# Reshaping a minibinder against a mycobacterial PE domain

The target is a PE domain-containing protein from Mycobacteriaceae.

Target sequence: MTDNNRLSIRPDEVTEVTRQLDELANRMQRVVQTETSNLAAIASGRDEVSQRVAHTLNEVLGSFTKASDQGSNEMHEVSATLRSHAGRIAEADLAD

Starting binder: SKEQIKLAKKLQKRIKDVEEVLEKLYELEKDEKADKKIKKAIKHYEKILKVLKRLLKLVKFQIKINKAFKKAKKVINGNN

Nothing here was measured: all structures and effects on binding come from a prediction model.

## Along the binder's helices

The first mutant combines R14->H and I65->Q. The binder's R14 rests against target R52, V53 and T56, hydrogen bonding to T56, while I65 lies against target Q20, L21 and L24. In terms of predicted binding, the pair is a step backward from the starting design, which remains the baseline. The model cannot place this mutant reliably. A shorter residue at 14 or a polar one beside the target's leucines could be responsible.

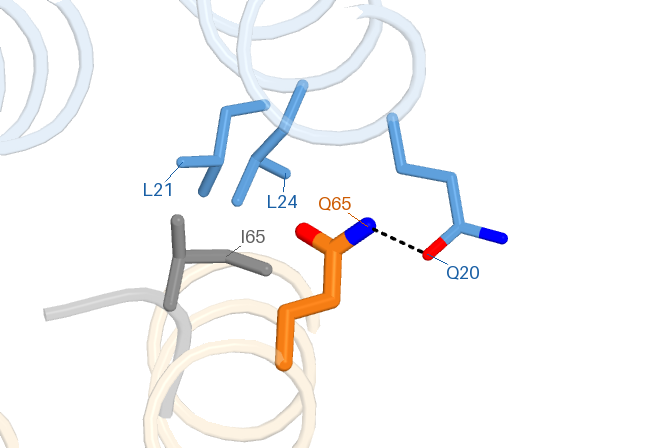
I65->Q near target Q20, L21 and L24, with the old side chain gray, the new one orange and target residues blue. Throughout, dashed lines are the polar contacts of just the one model drawn; only those that persist from model to model count as bonds in the text.

L58->Y and I65->N replace the leucine touching target V31 and F64 and the isoleucine beside target L21 and L24. Together they are predicted to disfavor binding. Again no dependable complex emerges. Both mutants so far make position 65 polar, suggesting a need for hydrophobic packing there, though neither tests that alone.

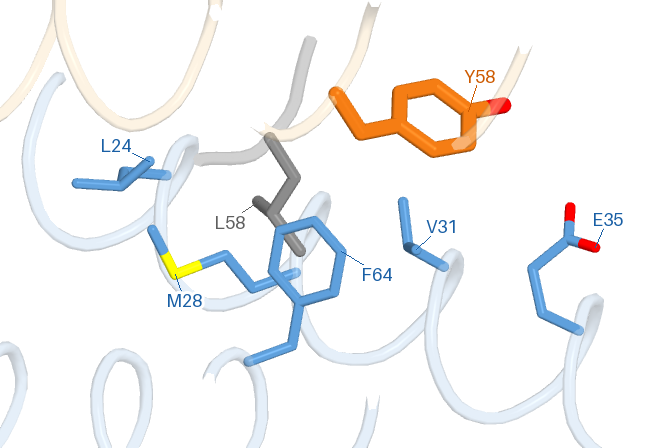
L58->Y near target M28, V31 and F64.

F69->L swaps out a ring that sits against target E74 and V78. In this binder, it greatly improves predicted binding and becomes the baseline. L69 meets target G71, E74 and M75, and the binder's L55 picks up target M28. The smaller hydrophobic side chain may let the helix settle more closely.

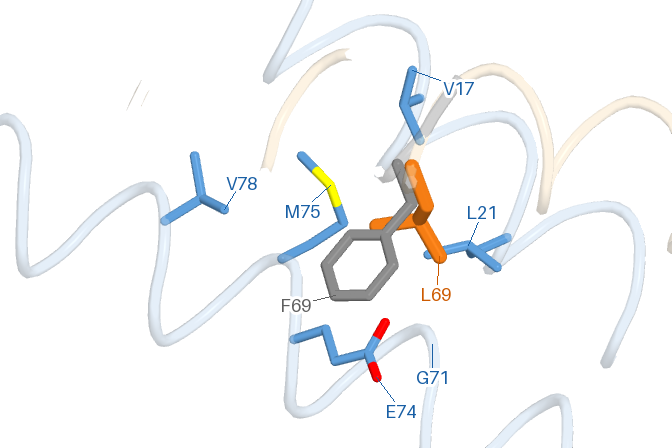
F69->L near target G71, E74, M75 and V78.

K47->W and A72->I change residues that touch target N38 and I9, respectively. By the model's reckoning, this mutant binds about as well as the baseline, so neither is kept. W47 additionally reaches target A41 and I42, and I72 adds target V17 and L82. However, the binder's L55 and L58 lose target M28, perhaps cancelling the benefit.

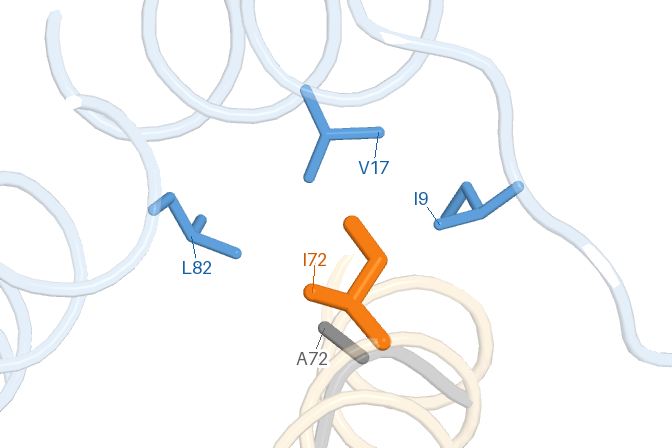
A72->I near target I9, V17 and L82.

## The ends of the second helix

K47->R and I48->M alter the lysine beside target N38 and the isoleucine against target I42 and V53. With both introduced, predicted affinity rises, and they join the baseline. R47 extends to target A41, while M48 keeps the old contacts and adds target S50. Methionine's longer, unbranched chain may fit this surface better, although the pair cannot show which replacement matters.

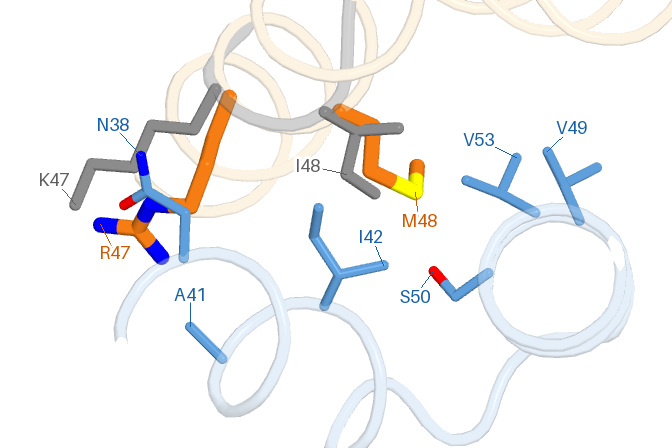
I48->M and K47->R near target N38, A41, I42, S50 and V53.

Next come Y45->L and K73->W. Y45 hydrogen bonds to target D47 and leans on V49; K73 forms a salt bridge with target E74 and touches V78. For predicted binding, this is a large step backward. L45 only grazes V49, and W73 lies against target E77 and V78. Neither can supply its predecessor's polar interaction, a likely cost.

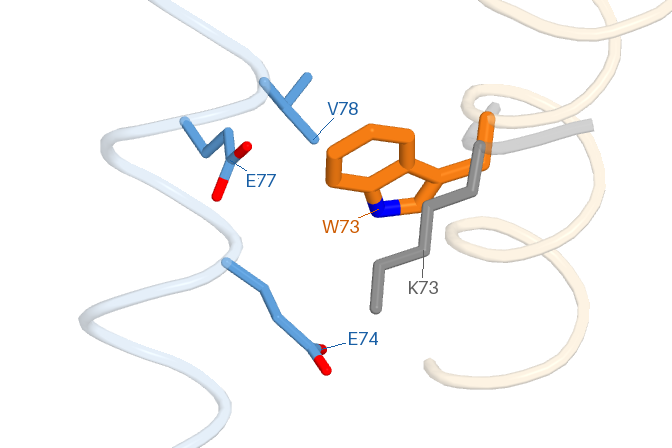
K73->W near target E74, E77 and V78.

V18->I and L69->Q replace a valine that just brushes target V49 and V53 and the leucine against target M75. The combination strongly disfavors binding in the model. I18 now rests on V53 and Q69 still meets M75, so the contacts explain little. Burying a polar amide beside methionine may be costly, but I18 could also contribute.

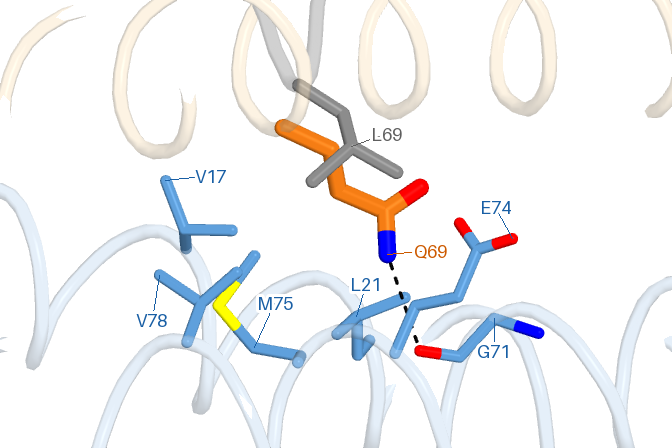
L69->Q near target L21, E74 and M75.

## The middle of the second helix

R54->H replaces the binder's salt-bridge partner for target E35. Introduced alone, it impairs predicted binding. H54 makes only glancing contact with target V31, and neighboring L58 loses V31. Histidine is shorter and mostly uncharged, so it probably cannot stand in for arginine opposite the glutamate.

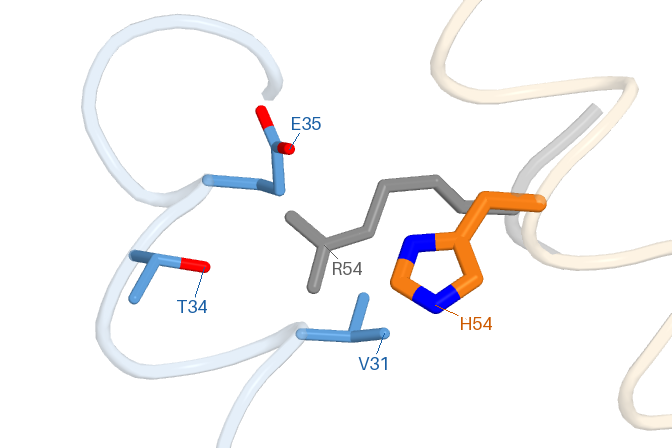
R54->H near target V31 and E35.

L55->K changes a leucine nestled against target L57, V60 and L61. The model rates this variant a much weaker binder than the baseline. K55 keeps L57 but otherwise turns to target V31 and E35, with no salt bridge. A charged tip likely suits the hydrophobic patch poorly, leaving it less well covered.

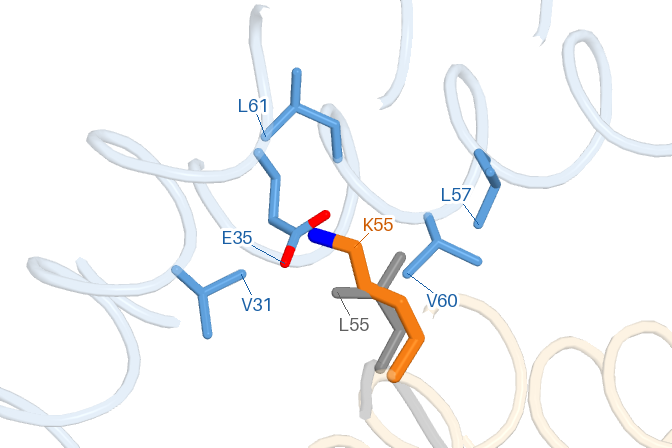
L55->K near target V31, E35, L57, V60 and L61.

L55->A and L58->D change that same leucine and another that touches target R27, M28, V31 and F64. With these replacements, computed affinity falls sharply. A55 hardly reaches L57 and V60. D58 keeps F64 and forms a salt bridge with R27, but gives up M28 and V31. The new charge pair apparently cannot repay so much lost hydrophobic packing.

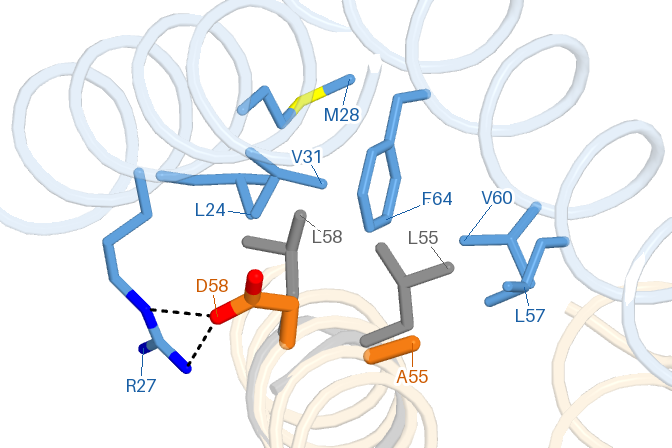
L58->D and L55->A near target R27, M28, V31, L57, V60 and F64.

## The first helix and the interface edges

L11->V and R54->I replace the leucine against target T56 and V60 and the arginine paired with target E35. In predicted binding, the mutant falls behind the baseline. V11 scarcely reaches its partners, and I54 rests on target V31. The binder's K50 takes over the bridge to E35, seemingly without making up for the shorter side chains.

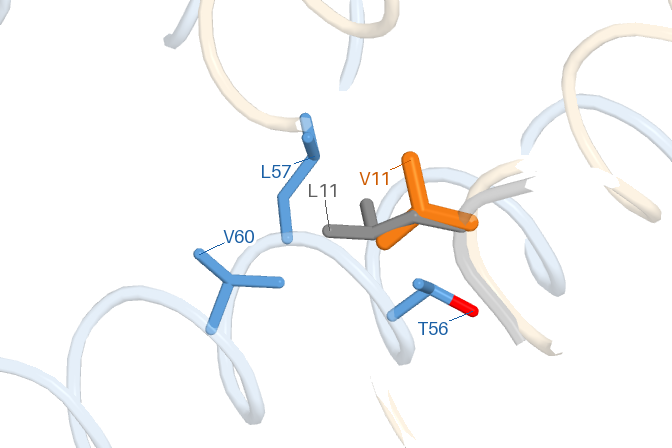
L11->V near target T56 and V60.

R14->Q and Q62->M come next. R14 lies along target R52, V53 and T56, close to R52's positive charge, while Q62 touches target L24 and F64. The pair is predicted to disfavor binding strongly. Q14 hydrogen bonds to T56 but loses R52 and V53; M62 adds target A67. Arginine's long stem may be worth more than relief from repulsion, though M62 could share the blame.

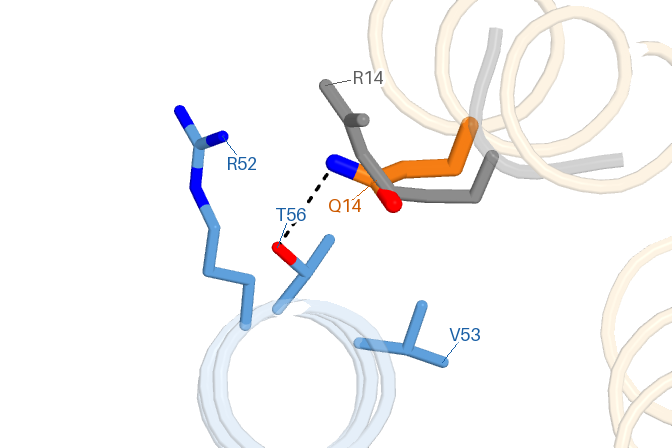
R14->Q near target R52, V53 and T56.

V18->Y enlarges the valine that skims target V49 and V53. In this binder, it severely impairs predicted binding. Y18 presses against both, but the binder's M48 loses target S50 and V53, and V51 loses target L57. The ring seems to crowd the second helix away from its contacts.

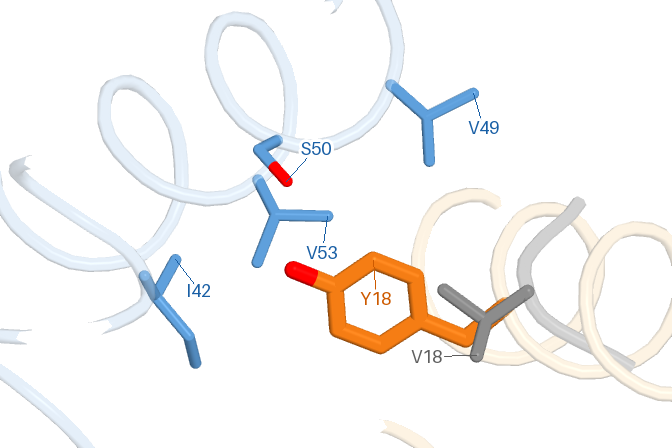
V18->Y near target V49, S50 and V53.

D17->E and V75->K change an aspartate with no consistent target contact and a valine that only brushes target S8 and I9. By the model's reckoning, this variant is a stronger binder, and it becomes the baseline. E17 forms a salt bridge with target R52. K75 bridges to target E13, lies against I9 and makes a backbone hydrogen bond with S8. Both longer side chains reach opposite charges, so either could explain the gain.

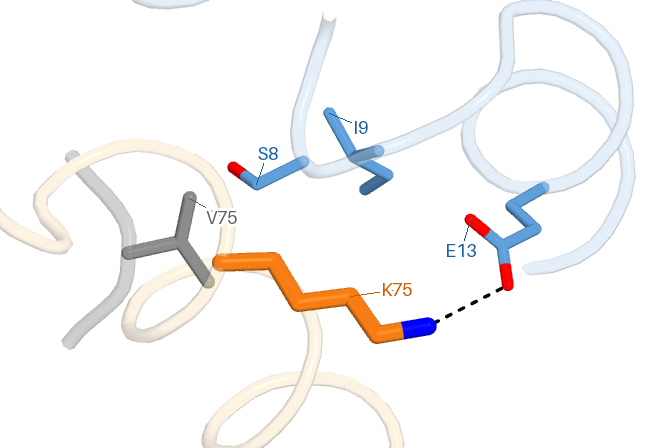
V75->K near target S8, I9 and E13.

## Facing target N38 and I42

V51->E replaces a valine surrounded by target E35, N38, I42 and L57. With it introduced, predicted affinity drops steeply. E51 hydrogen bonds to N38 and keeps I42, but loses L57 and sits near the negative E35. Repulsion and poorer packing probably outweigh the hydrogen bond.

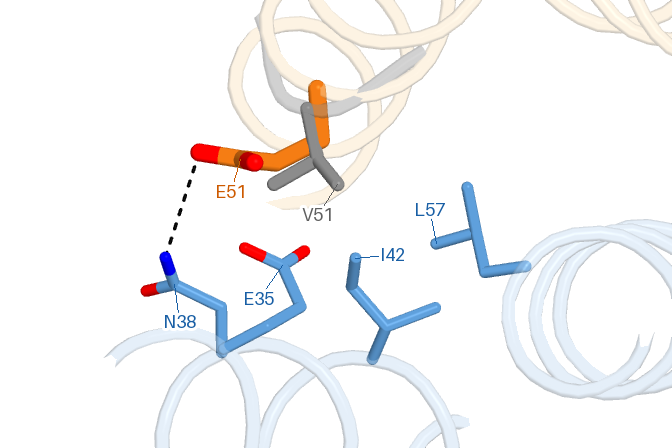
V51->E near target E35, N38, I42 and L57.

R47->K restores the starting residue where arginine touches target N38, A41 and I42. For predicted binding, this is neither a clear gain nor a loss, and R47 stays. K47 barely reaches N38 and A41, suggesting that those contacts contribute little.

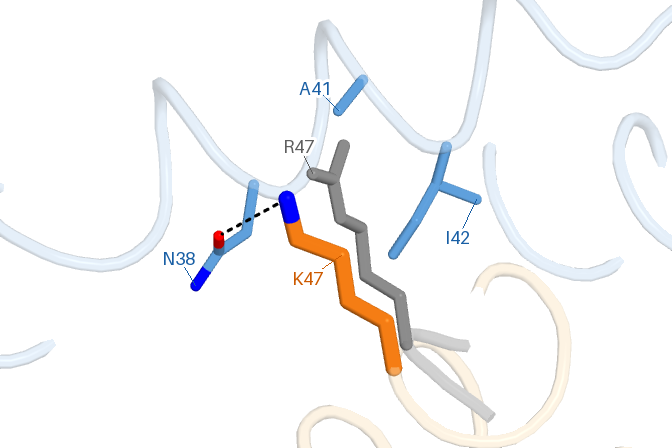
R47->K near target N38, A41 and I42.

M48->I likewise restores the starting residue, where methionine meets target I42, S50 and V53. The replacement strongly disfavors binding in the model. I48 loses S50, and the binder's R14 loses a hydrogen bond to the backbone of target R52. Methionine's flexibility may help both helices sit well, and it probably drove the earlier gain from K47->R with I48->M.

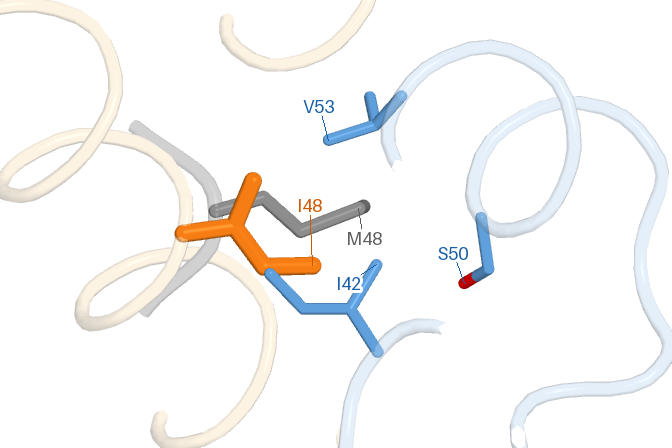
M48->I near target I42, S50 and V53.

## Around target L24, M28 and F64

V18->I and L58->I alter the valine near target V49 and V53 and the leucine against target R27, M28, V31 and F64. Introduced together, they impair predicted binding. I18 contacts V53, I58 loses M28, and the binder's L55 loses target L61. Altered branching at 58 or extra bulk at 18 could be disturbing the fit.

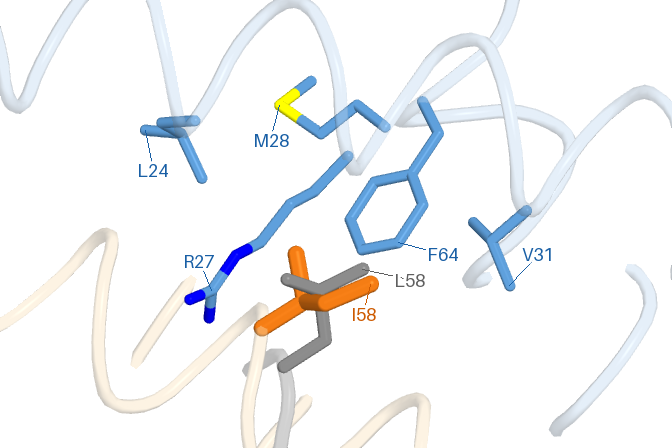
L58->I near target R27, M28, V31 and F64.

Q62->A trims a glutamine that touches target L24. The model rates this variant about as good a binder as the baseline, which is retained. A62 still touches L24, so the amide appears dispensable.

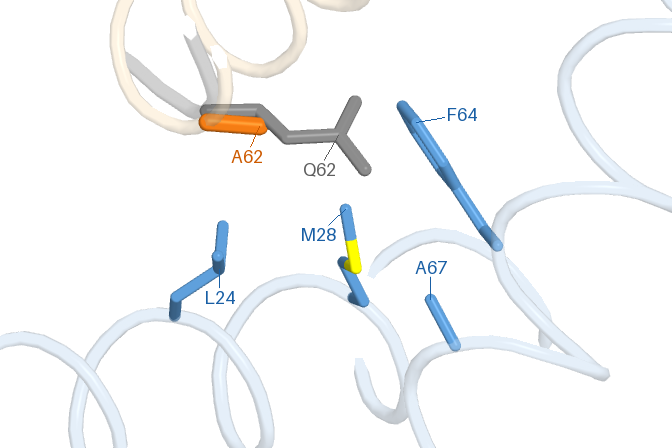
Q62->A near target L24 and F64.

## What the predictions favor

The best design carries D17->E, K47->R, I48->M, F69->L and V75->K. It is predicted to bind far better than the starting design, with a confidently modelled interface.

Final binder: SKEQIKLAKKLQKRIKEVEEVLEKLYELEKDEKADKKIKKAIKHYERMLKVLKRLLKLVKFQIKINKALKKAKKKINGNN

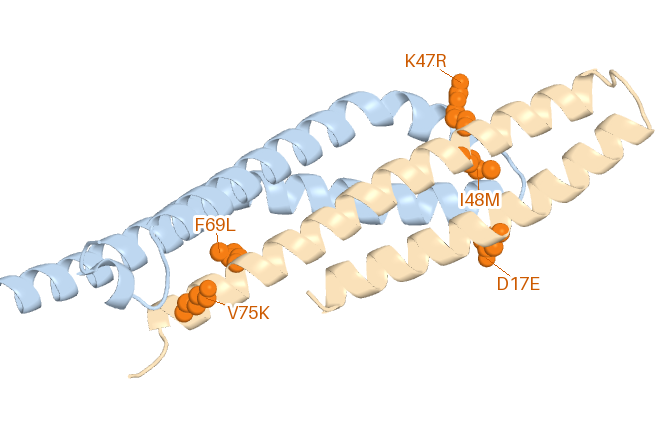
The final complex, with the target pale blue, the binder pale orange and side chains that differ from the start as orange spheres.

The predictions favor a well-fitted hydrophobic stripe along the binder's second helix: methionine at 48 against target I42 and V53, valine at 51 beside target L57, leucine at 55 against target V60 and L61, and leucine rather than phenylalanine at 69. Evidence from paired replacements also supports keeping L11, L58 and I65.

Around that stripe, they favor long charged side chains, with R54 opposite target E35. Binder E17 and K75, opposite target R52 and E13, help as a pair, and R14, Y45 and K73 look worth retaining, though none was tested alone. Positions 47 and 62 appear tolerant.

The things to avoid are charge at 51 or 55, bulk at 18 and isoleucine at 48, and probably polar residues at 65 or 69. A new contact is a poor trade in these models when it displaces the packing around it.